Researcher: Which surface does the binder cover on this target, a tyrosine-specific protein phosphatase domain-containing protein from the Parcubacteria group?

Target: MLQPLISLICEKLYLGNAAAATDKDIINRYAIKKIFSVTDNWKHRPDERFCADLEIEQKILPISDEPFTGYDKVLVENIFPWIKKGLEAERGVLIHCAAGASRSPSATMAYLVWSGMVSPEDSIVMVLVAHPCAAPDIGVLKSFFKTINSDIPDIDMVEKIFKKRRNQMWWKFLINL

Starting binder: MRREFTEEDYYFYEMIELLIKVLERVARRVRRAARAGNYKRAGEFFRLYVVVLRIMQRKIWEHSQ

The predicted pose of the binder on its target:
């Protein structure tokens, strides 16, 4: 059954896709009040009216699913502190992109490391296990980790173990052979 | 015999081992913060520890189905 629109990563911090970010029932169910939209496509994120109606604060990193540069001030000085403040105030925070498979998992890993919660290796383990459809583009992942001035861990070792389990439907296909 | 050890079991045990290592490292962060008198930070790490435990519990439940 294909329903992993949104996953809990740590207390009040959620990782999801565009469907989760634009679904009023999901937003209300998880009491999400802050949305970090990691996409350059307005069709893949809630618009101003949706956010105003639900009293949601939104910040946008307008990137595609490709390596990027030039967002270190935005991420490190604005967006990540804003996320941290939301979590400290026990407000739900959603990090999402279009599919929830690359940009938003990478951003979530970077946030966890930037906030000092876990090492780079552990951020990857936590996200891949909590959000099985996560399959980050390596270049995008590197771009986020460079932005927070962090070394890239040995992602090949971690990905080898979880590669076949990134998608719940894909996982079920493999275990039923 | 109702159940045999499978490739899926192998990957499950490797995943569990990785999660246990995460728990150990987060627990050390709780201890370090508490020893430094930073109880707010220790609480943040403890809540993270609880989330990782919940993830592991869920994965164990799913595998046992």

Modeller: Its two helices lie across a largely hydrophobic patch around the target's Val125, Met126 and Val129, and the nearby loop from Gly116 to Val118. All structures and outcomes here are computed, with no affinity measured.

Researcher: The first trial is Phe45Tyr, in the binder's second helix. Phe45 rests against the target's Gly116 and Met117.

Modeller: Predicted binding is weaker, and the binder has no reliable placement. The added hydroxyl may be hard to accommodate against that loop.

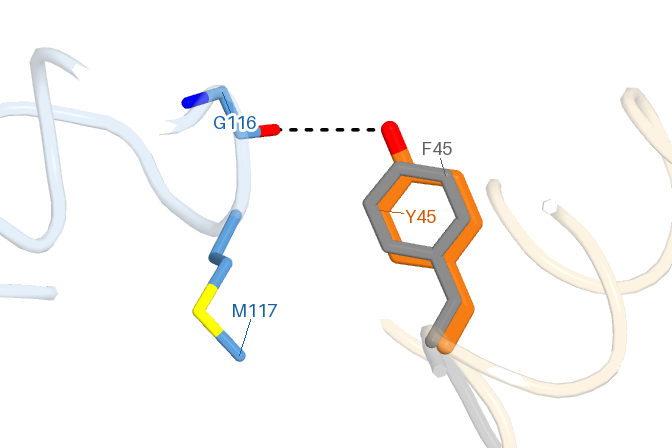
Phe45Tyr beside target Gly116 and Met117, with the old side chain gray, the new one orange and target residues blue. These views use one predicted model apiece and draw its polar contacts as dashes; the text follows the consensus of the predictions, so the two can differ.

Researcher: What about Met15Leu, in the first helix, where methionine touches the target's Val129?

Modeller: It underperforms in silico, with an uncertain pose. In this setting, branched leucine may fit less easily than flexible methionine.

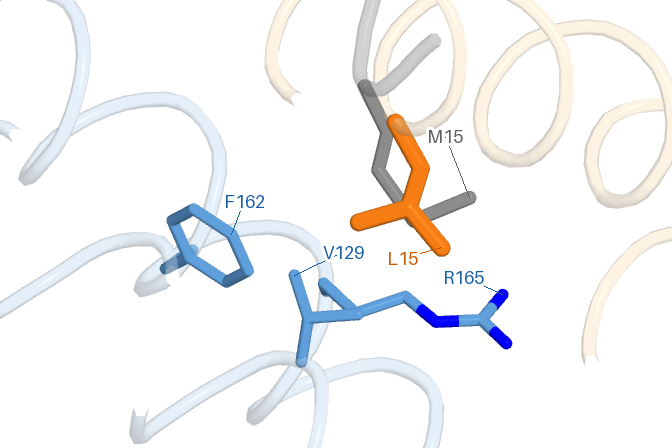
Met15Leu with target Val129, Phe162 and Arg165.

Researcher: Binder Arg29 hydrogen-bonds to the target's Gly116 backbone and lies against Met117 and Val118. What does Arg29Val do?

Modeller: Predicted binding is much weaker, and no dependable pose emerges. Valine lacks arginine's reach and its hydrogen-bond donors, which probably costs the hold on the loop.

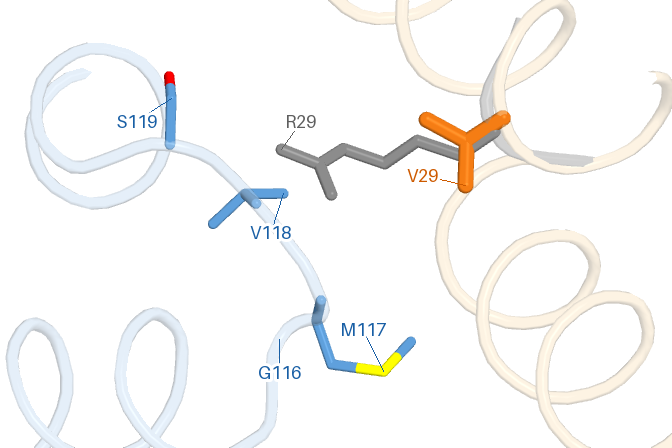
Arg29Val, laid onto the earlier pose, with target Gly116, Met117, Val118 and Ser119.

Researcher: Next come Arg41Gly and Arg47Glu together. Arg41 hydrogen-bonds to the target's Ser115 and Gly116 backbone, near the like-charged Lys84, while Arg47 touches target Glu11.

Modeller: The pair is predicted to bind far worse, without a settled pose. Glycine removes the bonding side chain, and glutamate could repel Glu11. Either or both may be responsible.

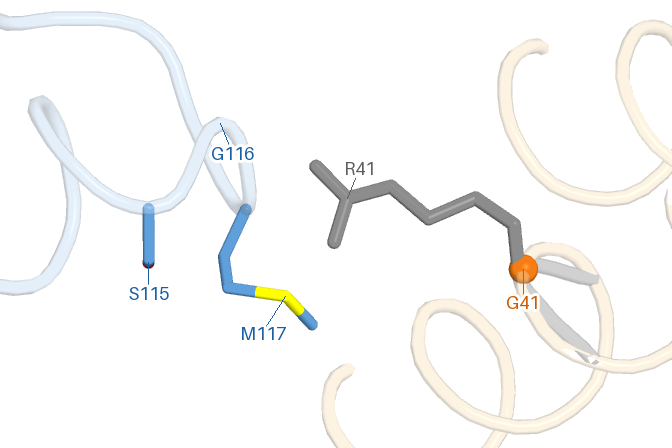
Arg41Gly, laid onto the earlier pose, with target Ser115, Gly116 and Met117.

Researcher: And Lys59Val? That lysine lies against the target's Val129 and hydrogen-bonds to its backbone.

Modeller: Predicted binding is weaker and the placement unclear. Valine is probably too short to replace the contact, and its side chain cannot make the bond.

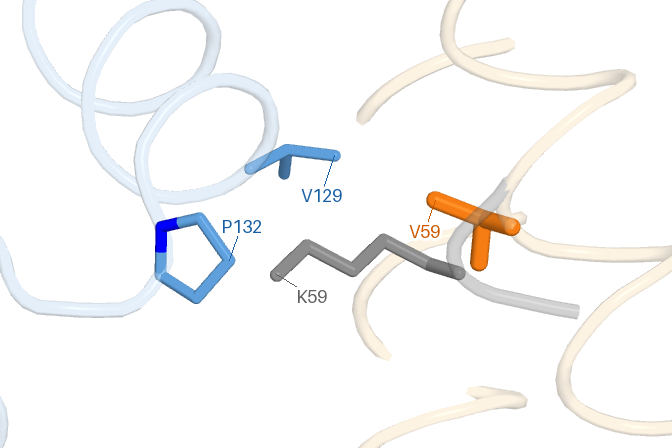
Lys59Val with target Val129 and Pro132.

Researcher: Binder Glu44 sits near another negative charge, the target's Glu88. How does Glu44Tyr fare?

Modeller: It underperforms badly in silico, with no trustworthy pose. Removing a repulsion might be expected to help, so the contacts leave this unexplained.

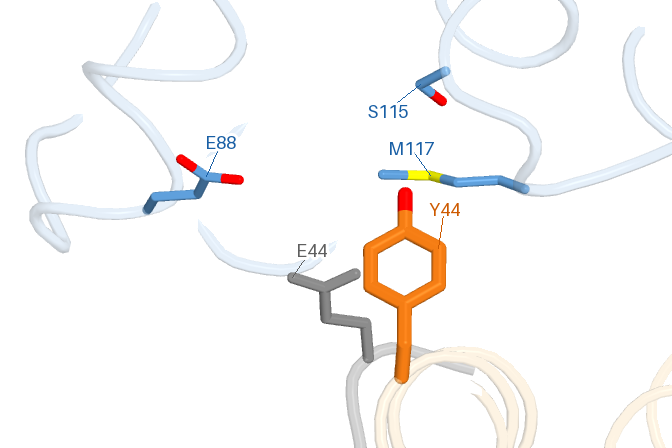
Glu44Tyr with target Glu88, Ser115 and Met117.

Researcher: What about Arg41Tyr alone, replacing the arginine that bonds to the target's Ser115 and Gly116?

Modeller: Predicted binding is far weaker, and the pose is unresolved. Like glycine, tyrosine probably cannot reproduce arginine's bonds to the backbone carbonyls.

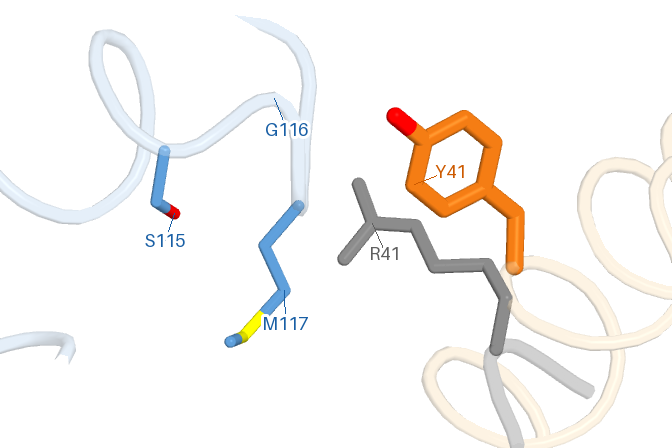
Arg41Tyr with target Ser115, Gly116 and Met117.

Researcher: Phe45Ala removes the ring lying against the target's Gly116 and Met117. What follows?

Modeller: The variant is predicted to bind much worse and finds no clear position. Alanine likely leaves a gap. Taken with tyrosine, this suggests the spot prefers a large, wholly nonpolar side chain.

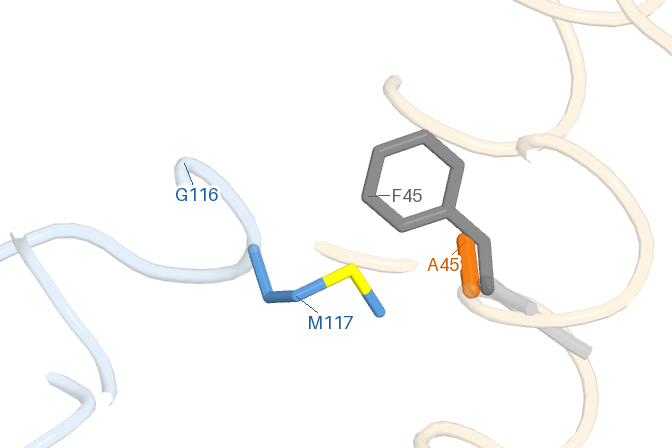
Phe45Ala with target Gly116 and Met117.

Researcher: Then Glu14Ile, in the first helix, where glutamate makes no consistent contact with the target?

Modeller: It outperforms the start in silico and becomes the working design. Isoleucine makes no lasting contact either, so the contacts do not account for the gain.

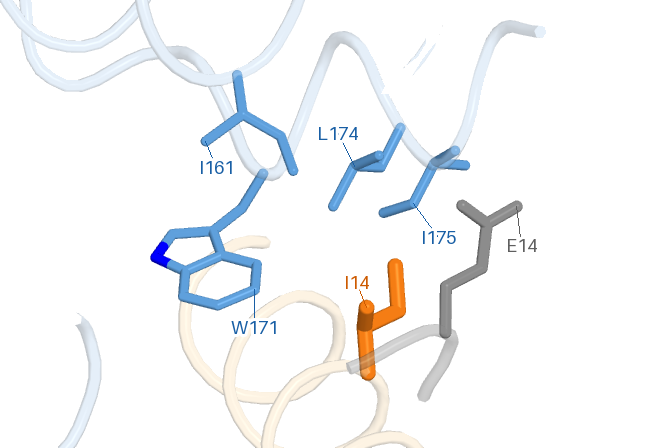
Glu14Ile with target Ile161, Trp171, Leu174 and Ile175.

Researcher: With Ile14 in place, Phe45 touches the target's Met117. What does Phe45Tyr do now?

Modeller: Predicted binding is much weaker than the working design's, and the pose is uncertain. Again, the hydroxyl seems ill suited to this spot.

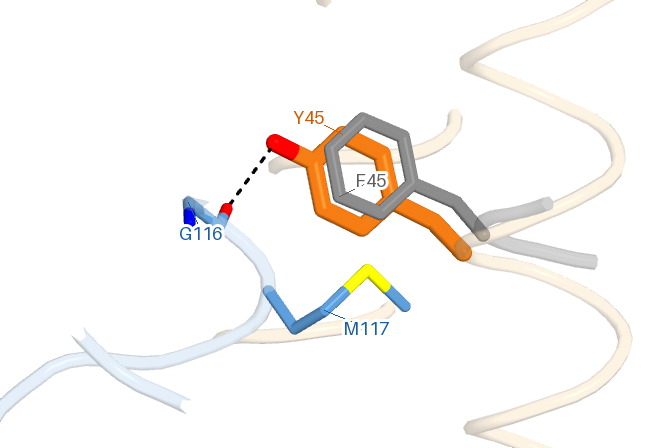
Phe45Tyr in the Ile14 design, with target Gly116 and Met117.

Researcher: In the second helix, Val52 rests on the target's Met126. What about Val52His?

Modeller: Predicted binding is far stronger, and the swap joins the working design. His52 keeps the Met126 contact and hydrogen-bonds to the backbone of target Ile9, while binder Leu48 gains contact with target Cys10. The ring probably helps by combining packing with a polar link to that strand.

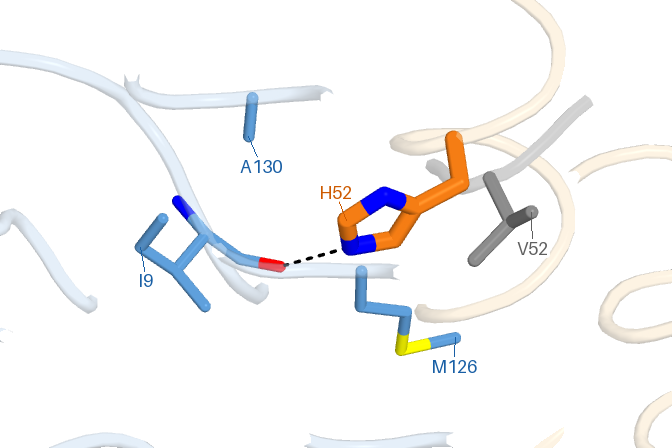
Val52His with target Ile9, Met126 and Ala130.

Researcher: Binder Arg25 leans on the target's Asp122 and forms a salt bridge with it. How does Arg25Ala compare?

Modeller: It is predicted to bind worse. Alanine only grazes Asp122, and losing the charge pair is the likely cost.

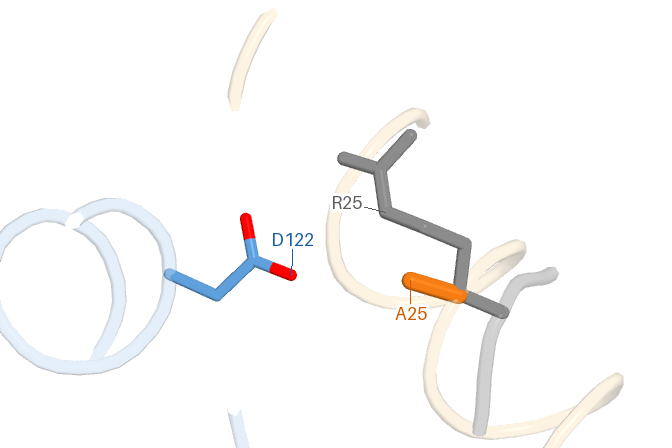
Arg25Ala with target Asp122.

Researcher: Now Met15Leu and Val26Leu come together. Met15 touches the target's Val129, and Val26 just brushes its Val118 and Met126.

Modeller: The pair outperforms the working design in silico, and both swaps carry forward. Leu15 nestles against target Leu128, Val129 and Ile161, while Leu26 lightly touches Met117 and Val118. Binder Tyr11 gains contact with target Ile161, and binder Leu19 with target Val125. Arg25 loses its packing on Asp122, Lys59 loses its backbone bond, and Arg41 no longer sits close to target Lys84.

Broader hydrophobic contact may outweigh the losses, but neither swap can take the credit alone. Met15Leu underperformed in the starting design, so its effect may depend on Leu26, Ile14 or His52.

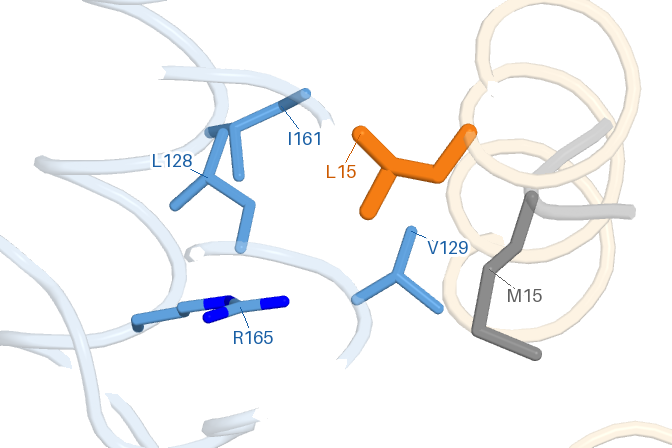
Met15Leu with target Leu128, Val129, Ile161 and Arg165.

Researcher: What of Glu7Gln? Near the binder's N-terminus, Glu7 lies against the target's Lys164 in a salt bridge.

Modeller: Predicted binding is about the same, so Glu7 stays. Glutamine hardly reaches Lys164, suggesting that this peripheral bridge adds little.

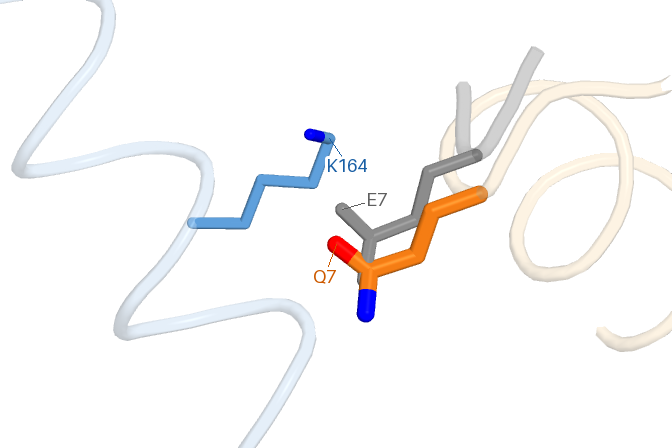
Glu7Gln with target Lys164.

Researcher: And Leu26Ala, where the leucine only skims the target's Met117 and Val118?

Modeller: It is predicted to bind far worse, with no convincing pose. Such light contacts do not explain so large a drop. Leucine's bulk may instead support the binder's own helix packing.

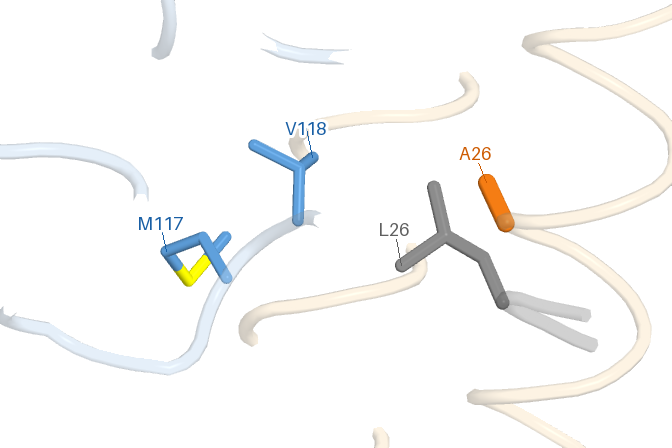
Leu26Ala with target Met117 and Val118.

Researcher: Leu15 sits among the target's Leu128, Val129 and Ile161. What happens with Leu15Ser?

Modeller: Predicted binding is much weaker, and the placement becomes unreliable. Small, polar serine probably leaves that hydrophobic patch poorly covered.

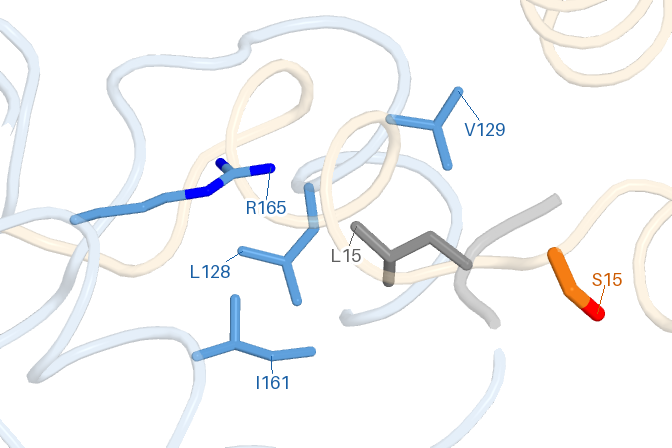
Leu15Ser, laid onto the earlier pose, with target Leu128, Val129, Ile161 and Arg165.

Researcher: What about Leu15Asp with Leu18Met? Leu15 covers that same patch, and Leu18 touches the target's Val125.

Modeller: Together they underperform severely in silico, leaving the pose undefined. A charge against nonpolar residues is a plausible cause, consistent with serine, though Met18's share cannot be separated.

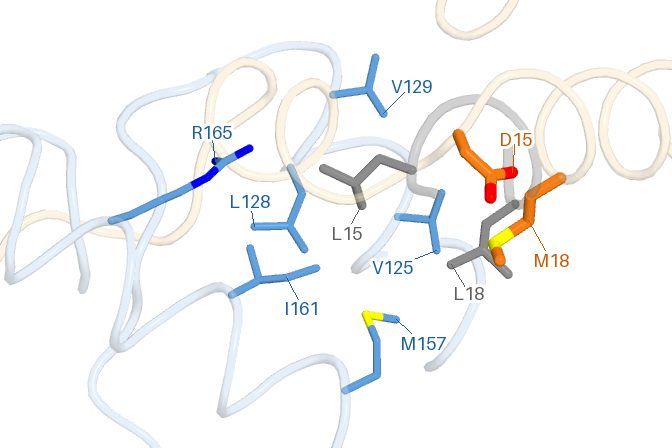
Leu15Asp and Leu18Met, laid onto the earlier pose, with target Val125, Leu128, Val129, Met157, Ile161 and Arg165.

Researcher: Binder Glu8 touches the target's Lys164 and hydrogen-bonds to its Gln168. How does Glu8Asn do?

Modeller: Predicted binding is essentially unchanged, and Glu8 stays. Asn8 hydrogen-bonds to Lys164 instead, and binder Arg25 regains its packing on target Asp122. One polar contact seems able to stand in for another here.

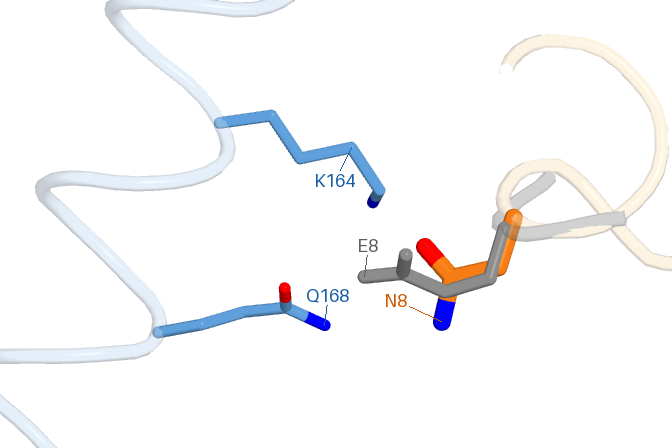
Glu8Asn with target Lys164 and Gln168.

Researcher: Which design comes out best overall?

Modeller: The one carrying Glu14Ile, Met15Leu, Val26Leu and Val52His. It is predicted to bind far better than the start, with a confidently modelled interface.

Its sequence is: MRREFTEEDYYFYILIELLIKVLERLARRVRRAARAGNYKRAGEFFRLYVVHLRIMQRKIWEHSQ

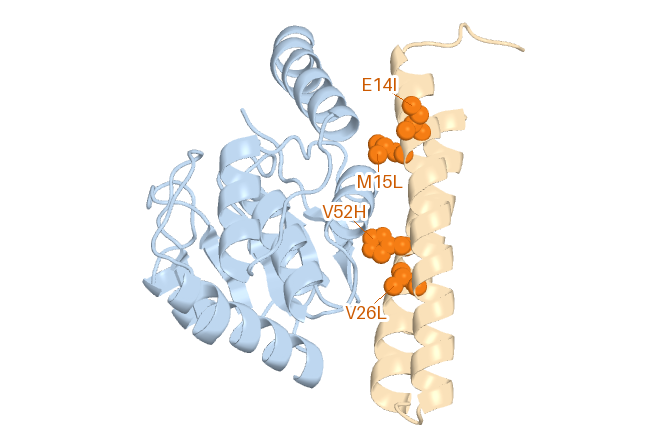
The whole final complex, with the target pale blue, the binder pale orange and side chains that differ from the start as orange spheres.

Researcher: So what does this target want from a binder?

Modeller: The predictions favor a hydrophobic center. Binder Leu15, Leu18, Leu19, Val22, Leu48 and Ile55 cover the target's helix from Val125 to Ala130, though most were never varied alone. Phenylalanine suits binder position 45, against target Met117, and leucine is favored at 26 alongside Leu15.

Around that center, they favor side chains that reach polar partners: His52 to the target's Ile9 backbone, Arg29 and Arg41 to its backbone from Ser115 to Met117, and Arg25 to its Asp122. Lys59 is preferred to valine beside target Val129, while binder positions 7 and 8 tolerate the amides tried.

They disfavor small polar or charged residues at binder position 15, alanine at 25, 26 or 45, valine at 29, and tyrosine at 41, 44 or 45.